# Tuning a helical minibinder against a PilZ domain

The target was a PilZ domain-containing protein from an unclassified Polynucleobacter: MVKSNPLRKSPTPRDRSPRVKATFPVHAKGGAKGMTQDISATGMFLELDANHKPGSIISFWVELDTPGAKMKLVCEAEVVRVEQADGKIKLGTKIINQELQAITE

The starting design was a 72-residue minibinder: NPYQERIRANLRLITDRLETVIEETRGKDPKARRTYVIILSGAIENQLRKAEDPGAKRRLEARFERLMREAQ

The predicted pose of the binder on its target:
């Protein structure tokens, strides 16, 4: 059996947003908690203990471990993929809105 | 609008702080530096999508492109 794989896709601009593996705490609206798995300028892959459908909008913030002053990244994102692995729910998201904010102690 | 001015001032302070972290990690912690560069680039891209002033757009575009180059 021959698998012809394409190939070749025409050049796409999808590599404009480098990704980094990074695990930061996530707090979702409604109280669910989790961790990021990787981050780009326009997307995040999250692990959350909450059920979501592709197409739904989630609101959450990410705690950043910056020296000196705590920051958070407050996000609205569209769920574009839902994966279950190891009994956990992972969400691929496309960020709609994100704002850096300081956390005052 | 004083509310908008205070919001812009706070955003400048936050992005300046993150740029300082990026500079302080240069050559010492490249994974953390790259992570913070990517986070800042996302915040800048978000501002770019909302900007309406052409001068502000060009400044944000240039800043975003520099950050994307640094994220490699």

The binder's second helix lay across a hydrophobic patch around target V20, F24 and L64, and hydrogen-bonded to the target strand at I96 to Q98. Its first helix covered target P67, M71 and L100 to A102, while its third reached target S17 and P18.

All structures and binding changes here were computed, not measured. Each mutant was built on the best design so far, the baseline, and compared with it.

## Along the target's C-terminal strand

The first mutant was I14->A/R26->K. Binder I14 rested against target L100, Q101 and A102, while R26 sat in a loop without a lasting partner. With these mutations made, predicted binding went up, and both entered the baseline. A14 kept the same partners, and binder N10, L11 and L13 gained contacts nearby, suggesting that a smaller side chain let helix 1 settle closer.

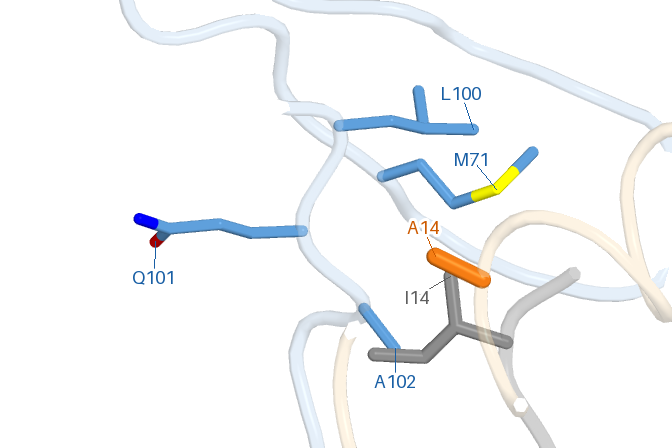
I14->A, with the old side chain in gray, the new in orange, and target M71, L100, Q101 and A102 in blue. Only one of the repeated predictions is pictured each time, with dashes for its possible hydrogen bonds; the discussion ignores those that don't recur across predictions.

In R49->E/F64->I, binder R49 had hydrogen-bonded to the backbone of target I96, and F64 had grazed target A41. The computed result was weaker binding. Neither replacement held a contact. Glutamate cannot donate a hydrogen bond as arginine does, which may explain part of the loss.

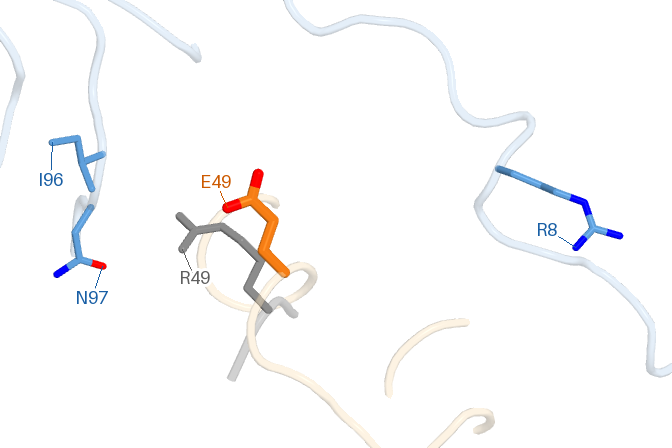
R49->E beside target R8, I96 and N97.

A14->D/G42->F changed two small binder residues: A14 lay against target L100 to A102, and G42's backbone bonded to target Q98. Here predicted binding suffered badly. D14 lost its contacts, F42 pressed into target I39, A41, L73, I95 and Q98, and the binder docked differently. Charge beside a leucine and bulk at a close approach were both plausible causes.

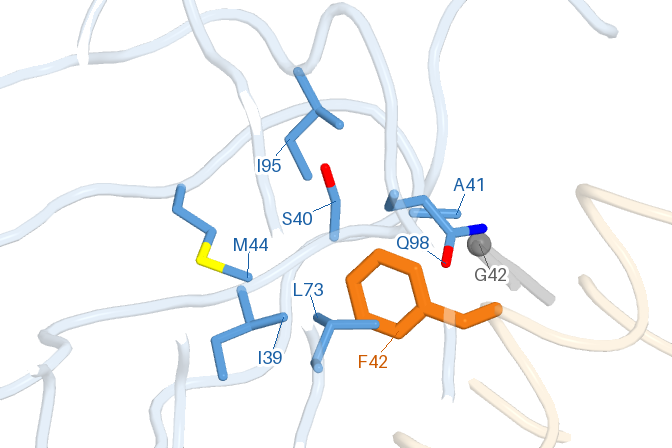
G42->F among target I39, A41, L73, I95 and Q98.

N10->Q/R49->A replaced binder residues bonded to the target backbone at A102 and I96, respectively. What this did to modelled binding was reduce it. Both bonds vanished, as did binder L11's contact with target L100, probably loosening the hold on the strand.

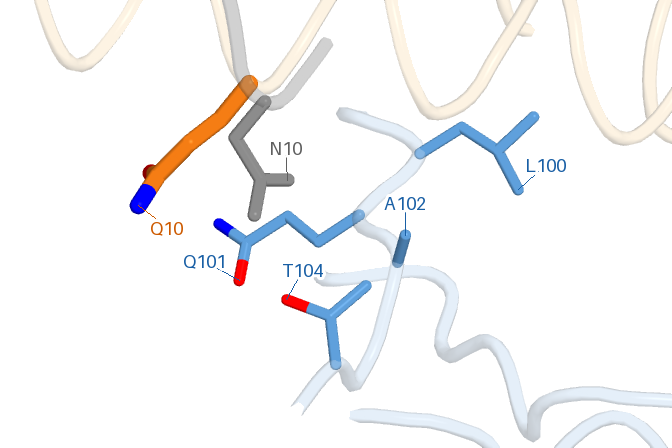
N10->Q near target L100, Q101 and A102.

Next came T15->S/R17->G/R58->Q. Binder T15 brushed target L100, R17 lay over target A69 and M71, and R58 had no regular partner. The predicted effect on binding was negative. S15 and Q58 changed little, but G17 only skimmed M71. Glycine likely cost both packing and helix stability.

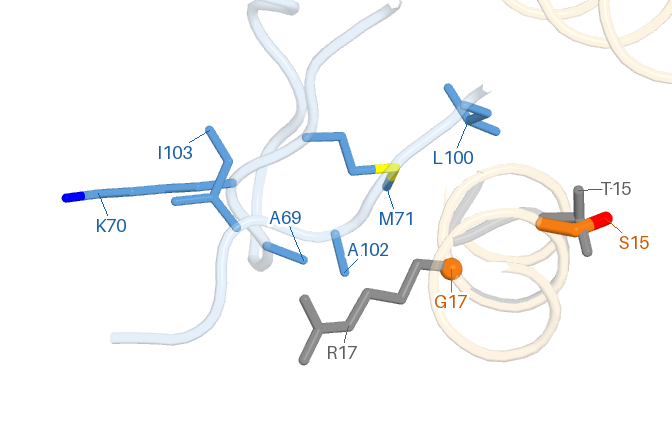
R17->G and T15->S with target A69, M71 and L100.

Before I7->Y/N10->D, binder I7 just reached target E99, and N10 bonded to target A102. Following the change, the modelled complex was about equally stable, and the baseline stayed. Y7 hydrogen-bonded to E99, but D10 disengaged and neighboring packing on target L100 and A102 thinned. Gain and loss may have cancelled.

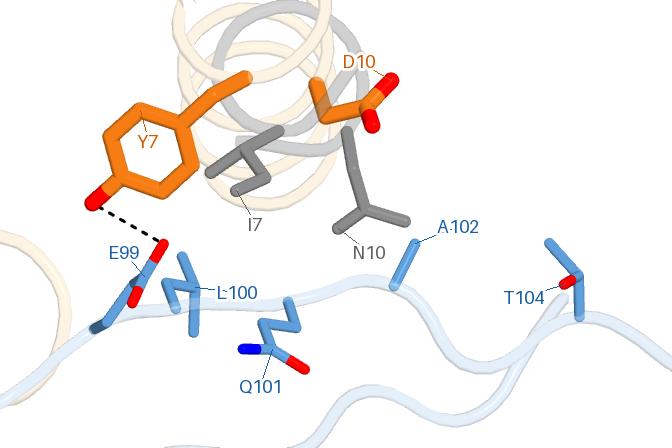
N10->D and I7->Y along target E99 to A102.

## The central helix and its neighbors

I38->F/F64->L altered binder I38, nestled among target P18, V20, I39 and S40, and F64, at the edge of target A41. With this pair, predicted binding went down. L64 had no lasting contact, F38 lay on target P18, R19 and V20, and binder G42 lost its bond to target Q98. The ring perhaps fitted less well than isoleucine.

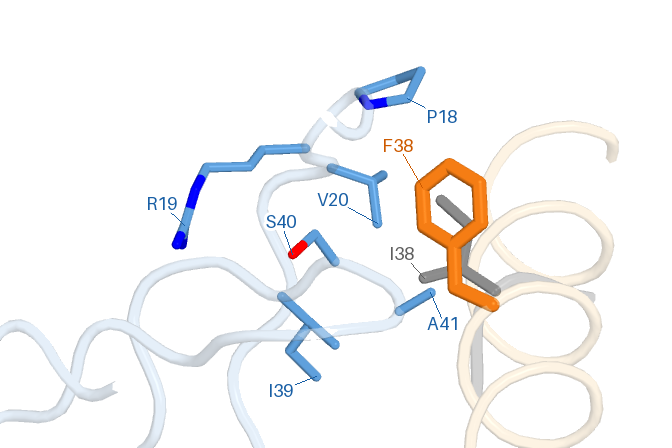
I38->F with target P18, R19, V20, I39 and S40.

In A14->G/K50->R/K57->N, binder A14 had touched target L100 to A102, K50 had bonded to target N97, and K57 had been unengaged. The calculation gave weaker binding. R50 added a bond to target I96, but G14 made only glancing contact and binder N10 and L11 lost interactions. Position 14 seemed to need at least a methyl group.

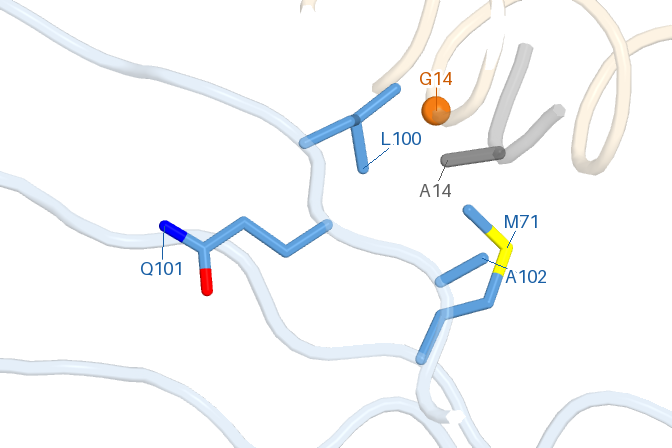
A14->G facing target M71, L100, Q101 and A102.

E24->K/E45->F replaced two binder glutamates, neither in sustained contact with the target. Predicted binding improved, making this the baseline. F45 met target T42, and binder R17 and K31 gained bonds to the backbone of target K70 and K21. K24 found no partner, so its contribution, if any, may have been electrostatic.

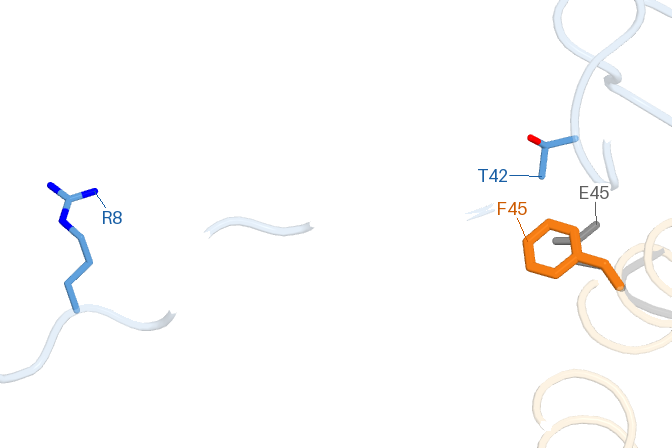
E45->F beside target R8 and T42.

Y36->F/S41->R/F45->E included a return to glutamate at 45. Binder Y36 had leaned on target T66, S41 faintly on target A41, and F45 on target T42. What the trio did to computed binding was improve it, and all three were carried forward. F36 spread over target F24, D65, T66 and P67, while R41 and E45 made only light contact. The binder shifted, and target E99 gained a salt bridge from binder R6 and a hydrogen bond from N10. Losing the hydroxyl may have let the ring seat better, though no mutant isolated this.

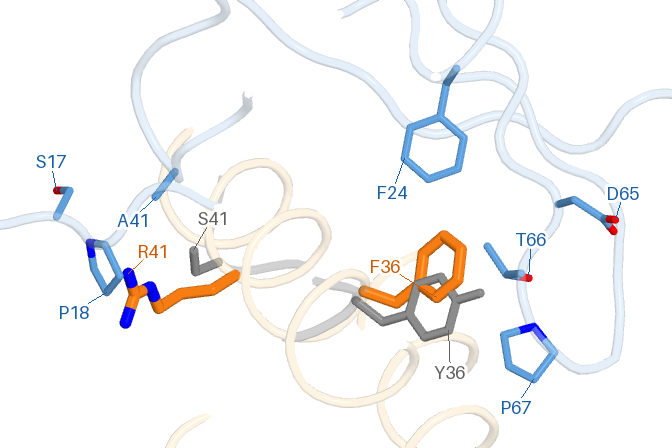
Y36->F and S41->R with target P18, F24, A41, D65, T66 and P67.

## Around target N97 to Q101

In L13->Y/K24->N/L48->W, binder L13 had touched target M71 and Q101, K24 had come to rest on target P67 and G68, and L48 had no target partner. The effect on predicted binding was negative. Y13 moved to target A102, neither N24 nor W48 engaged, and the binder slid, breaking its links to target E99. The bulkier tyrosine may have displaced helix 1.

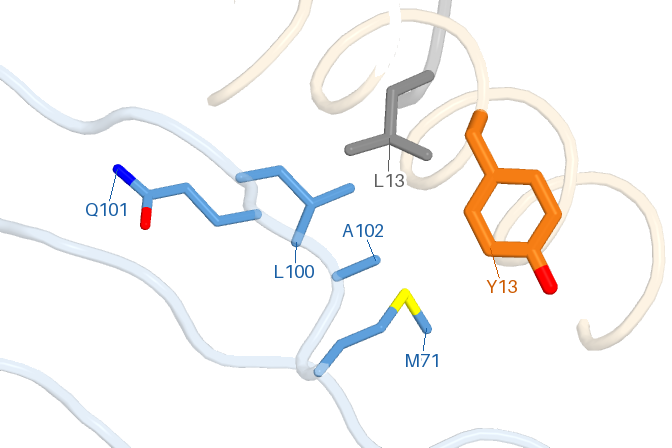
L13->Y near target M71, Q101 and A102.

R34->K/Q47->S/K50->N shortened three binder side chains. R34 had skimmed target P18 to V20, Q47 had bonded to target N97 and Q98, and K50 to N97. Afterward, the modelled complex was less stable. K34 rested on target V20, but S47 and N50 lost the hydrogen bonds, probably for lack of reach.

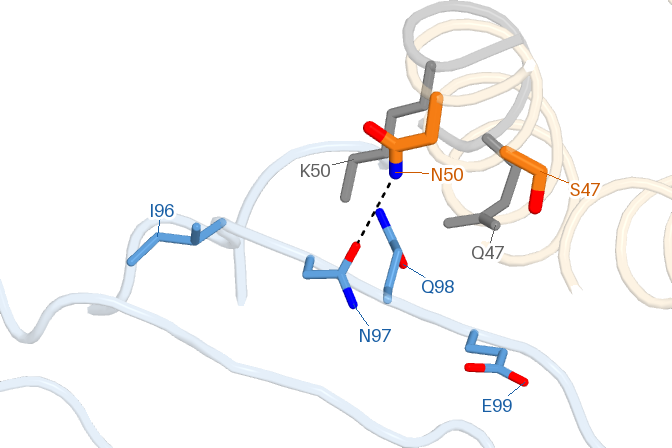
Q47->S and K50->N along target I96 to E99.

With L13->Y/T35->I/R41->L, the outgoing binder residues were L13 on target M71 and Q101, T35 on target V20 and F24, and R41 loosely against target S17, P18 and A41. Predicted binding went down sharply. I35 added target A22 and L41 grazed A41, but Y13 again moved to target A102 as the binder shifted and lost its bonds to target E99. That repetition implicated tyrosine, though the contacts did not explain the larger drop.

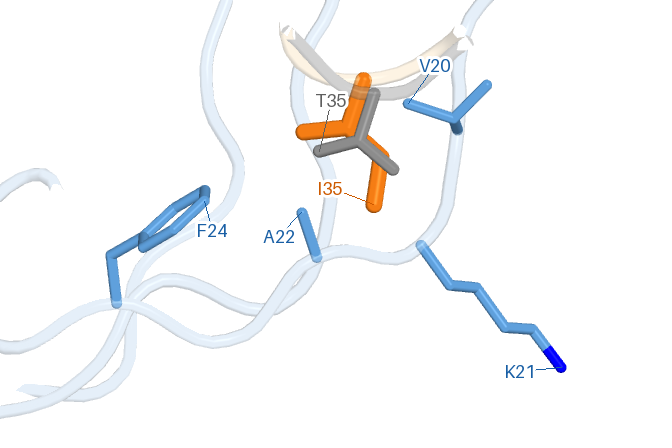
T35->I against target V20, A22 and F24.

## The target's P67 loop and the strand opposite

For R17->Q/E61->K, binder R17 had lain on target T66, A69 and L100 and bonded to the backbone of target P67; E61 had no stable contact. Computed binding was essentially unaltered, so the baseline stood. Q17 kept the P67 bond, added one to T66 and touched target M71 and L100, apparently an adequate substitute.

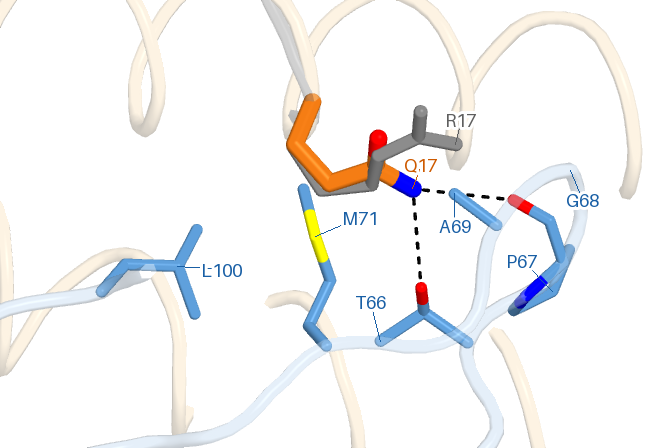
R17->Q with target T66, P67, M71 and L100.

R17->Q/T20->R/Q47->A combined that swap with changes to binder T20, which brushed target P67, and Q47, which bonded to target N97 and Q98. In this case, predicted binding suffered. Q17 still bonded to the loop and R20 reached target G68, but A47 held nothing, making it the likeliest cause.

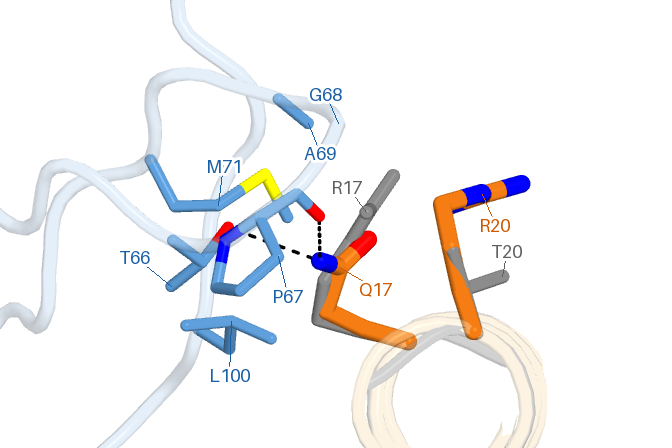
R17->Q and T20->R beside target T66, P67 and G68.

Q47->L/F64->L replaced that same hydrogen-bonding glutamine and binder F64, by now without a target partner. What it did to modelled binding was reduce it. L64 stayed unengaged, L47 merely grazed target Q98, and binder G42 lost its bond there. Leucine apparently could not stand in for an amide.

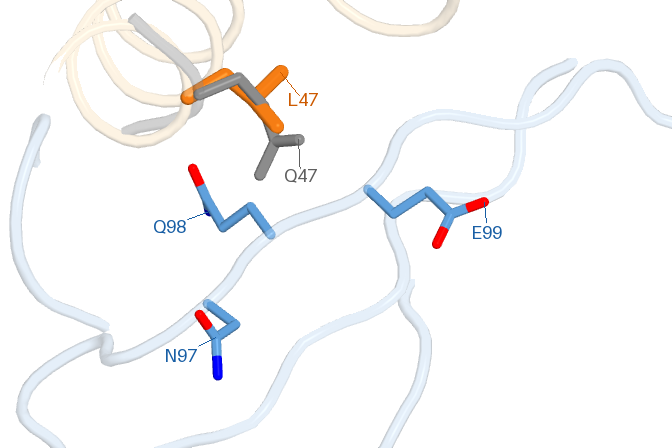
Q47->L facing target N97, Q98 and E99.

R17->Q/A32->K/Q47->L changed the binder's loop-binding R17, its strand-binding Q47 and the uninvolved A32. The computed effect on binding was negative. K32 reached target P67, but Q17 lay on target M71 and L100 without hydrogen bonds, and L47 hardly met target Q98. The missing Q47 amide was again a likely factor.

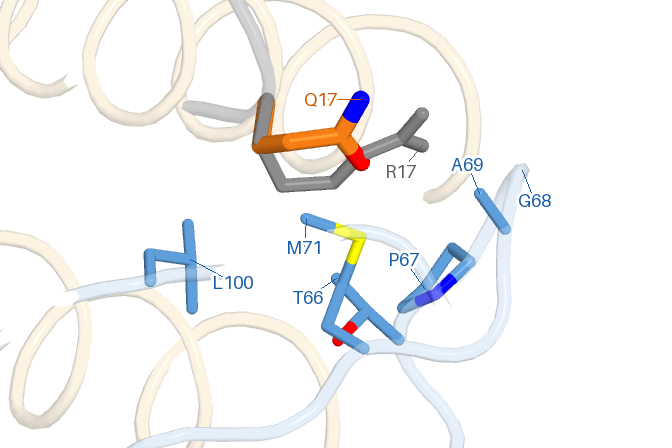
R17->Q near target T66, P67, M71 and L100.

## Over target L73 and F24

In A43->L/R49->E, binder A43 had lightly touched target L73 and Q98, while R49 no longer held a contact. Following these mutations, the predicted complex was less stable. E49 stayed free, and L43 pressed on target L73 and Q98 to L100, but binder A14 lost target L100 and N10 lost its bond to target E99. The added bulk may have crowded helix 1.

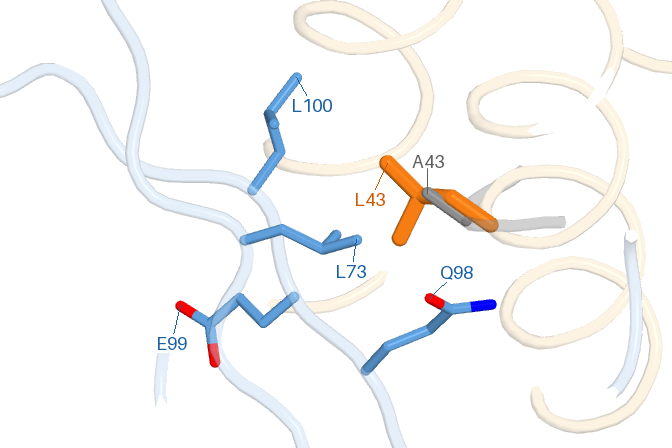
A43->L among target L73, Q98, E99 and L100.

F36->Q/A43->H changed that same alanine and the binder ring covering target F24 and D65 to P67. With both made, predicted binding fell steeply. Q36 bonded to D65 and touched target T66 but gave up F24 and P67. H43 packed much as leucine had and bonded to target Q98, while helix 1 again lost contacts. Lost hydrophobic cover and crowding probably added up.

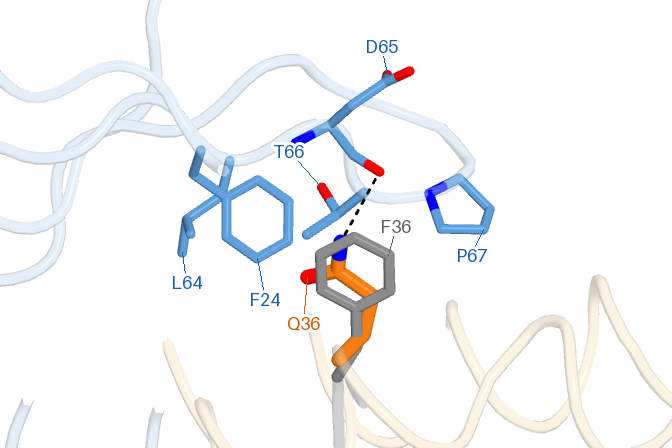
F36->Q with target F24, L64, D65, T66 and P67.

## The whole interface

The best design came from the Y36->F/S41->R/F45->E mutant. It differed from the start by I14->A/E24->K/R26->K/Y36->F/S41->R and was predicted to bind far better.

Its sequence was: NPYQERIRANLRLATDRLETVIEKTKGKDPKARRTFVIILRGAIENQLRKAEDPGAKRRLEARFERLMREAQ

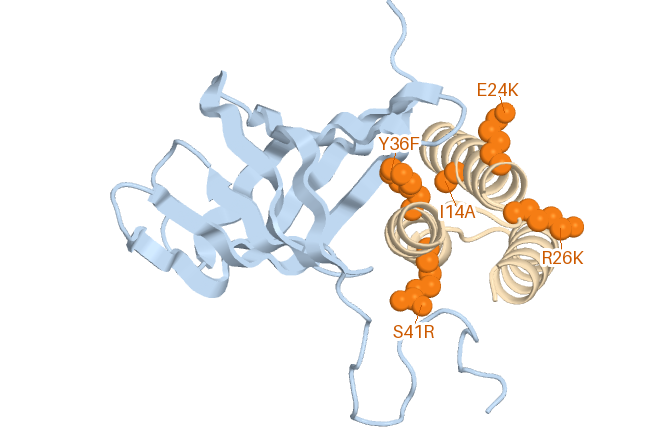
The final complex, with the target pale blue, the binder pale orange and side chains that differ from the start as orange spheres.

Because mutations always came in groups, preferences at single positions remained inferences. Over the target's V20, F24 and L64 patch, the predictions favored the binder's branched T35, I38 and I39, with phenylalanine at 36 reaching toward the target's P67 loop. Along target I96 to Q98 they favored polar side chains long enough to hydrogen-bond: binder N46, K50 and especially Q47. On helix 1, R6 and N10 paired with target E99, leucine suited position 13, and either arginine or glutamine served at 17.

Where the helices approached the target closely, the predictions favored small binder residues: alanine at 14 and 43, and glycine at 42. They disfavored mutants with more bulk at 42 or 43, aspartate at 14, glycine at 14 or 17, aromatic rings at 13 or 38, glutamine at 36, or no amide at 47.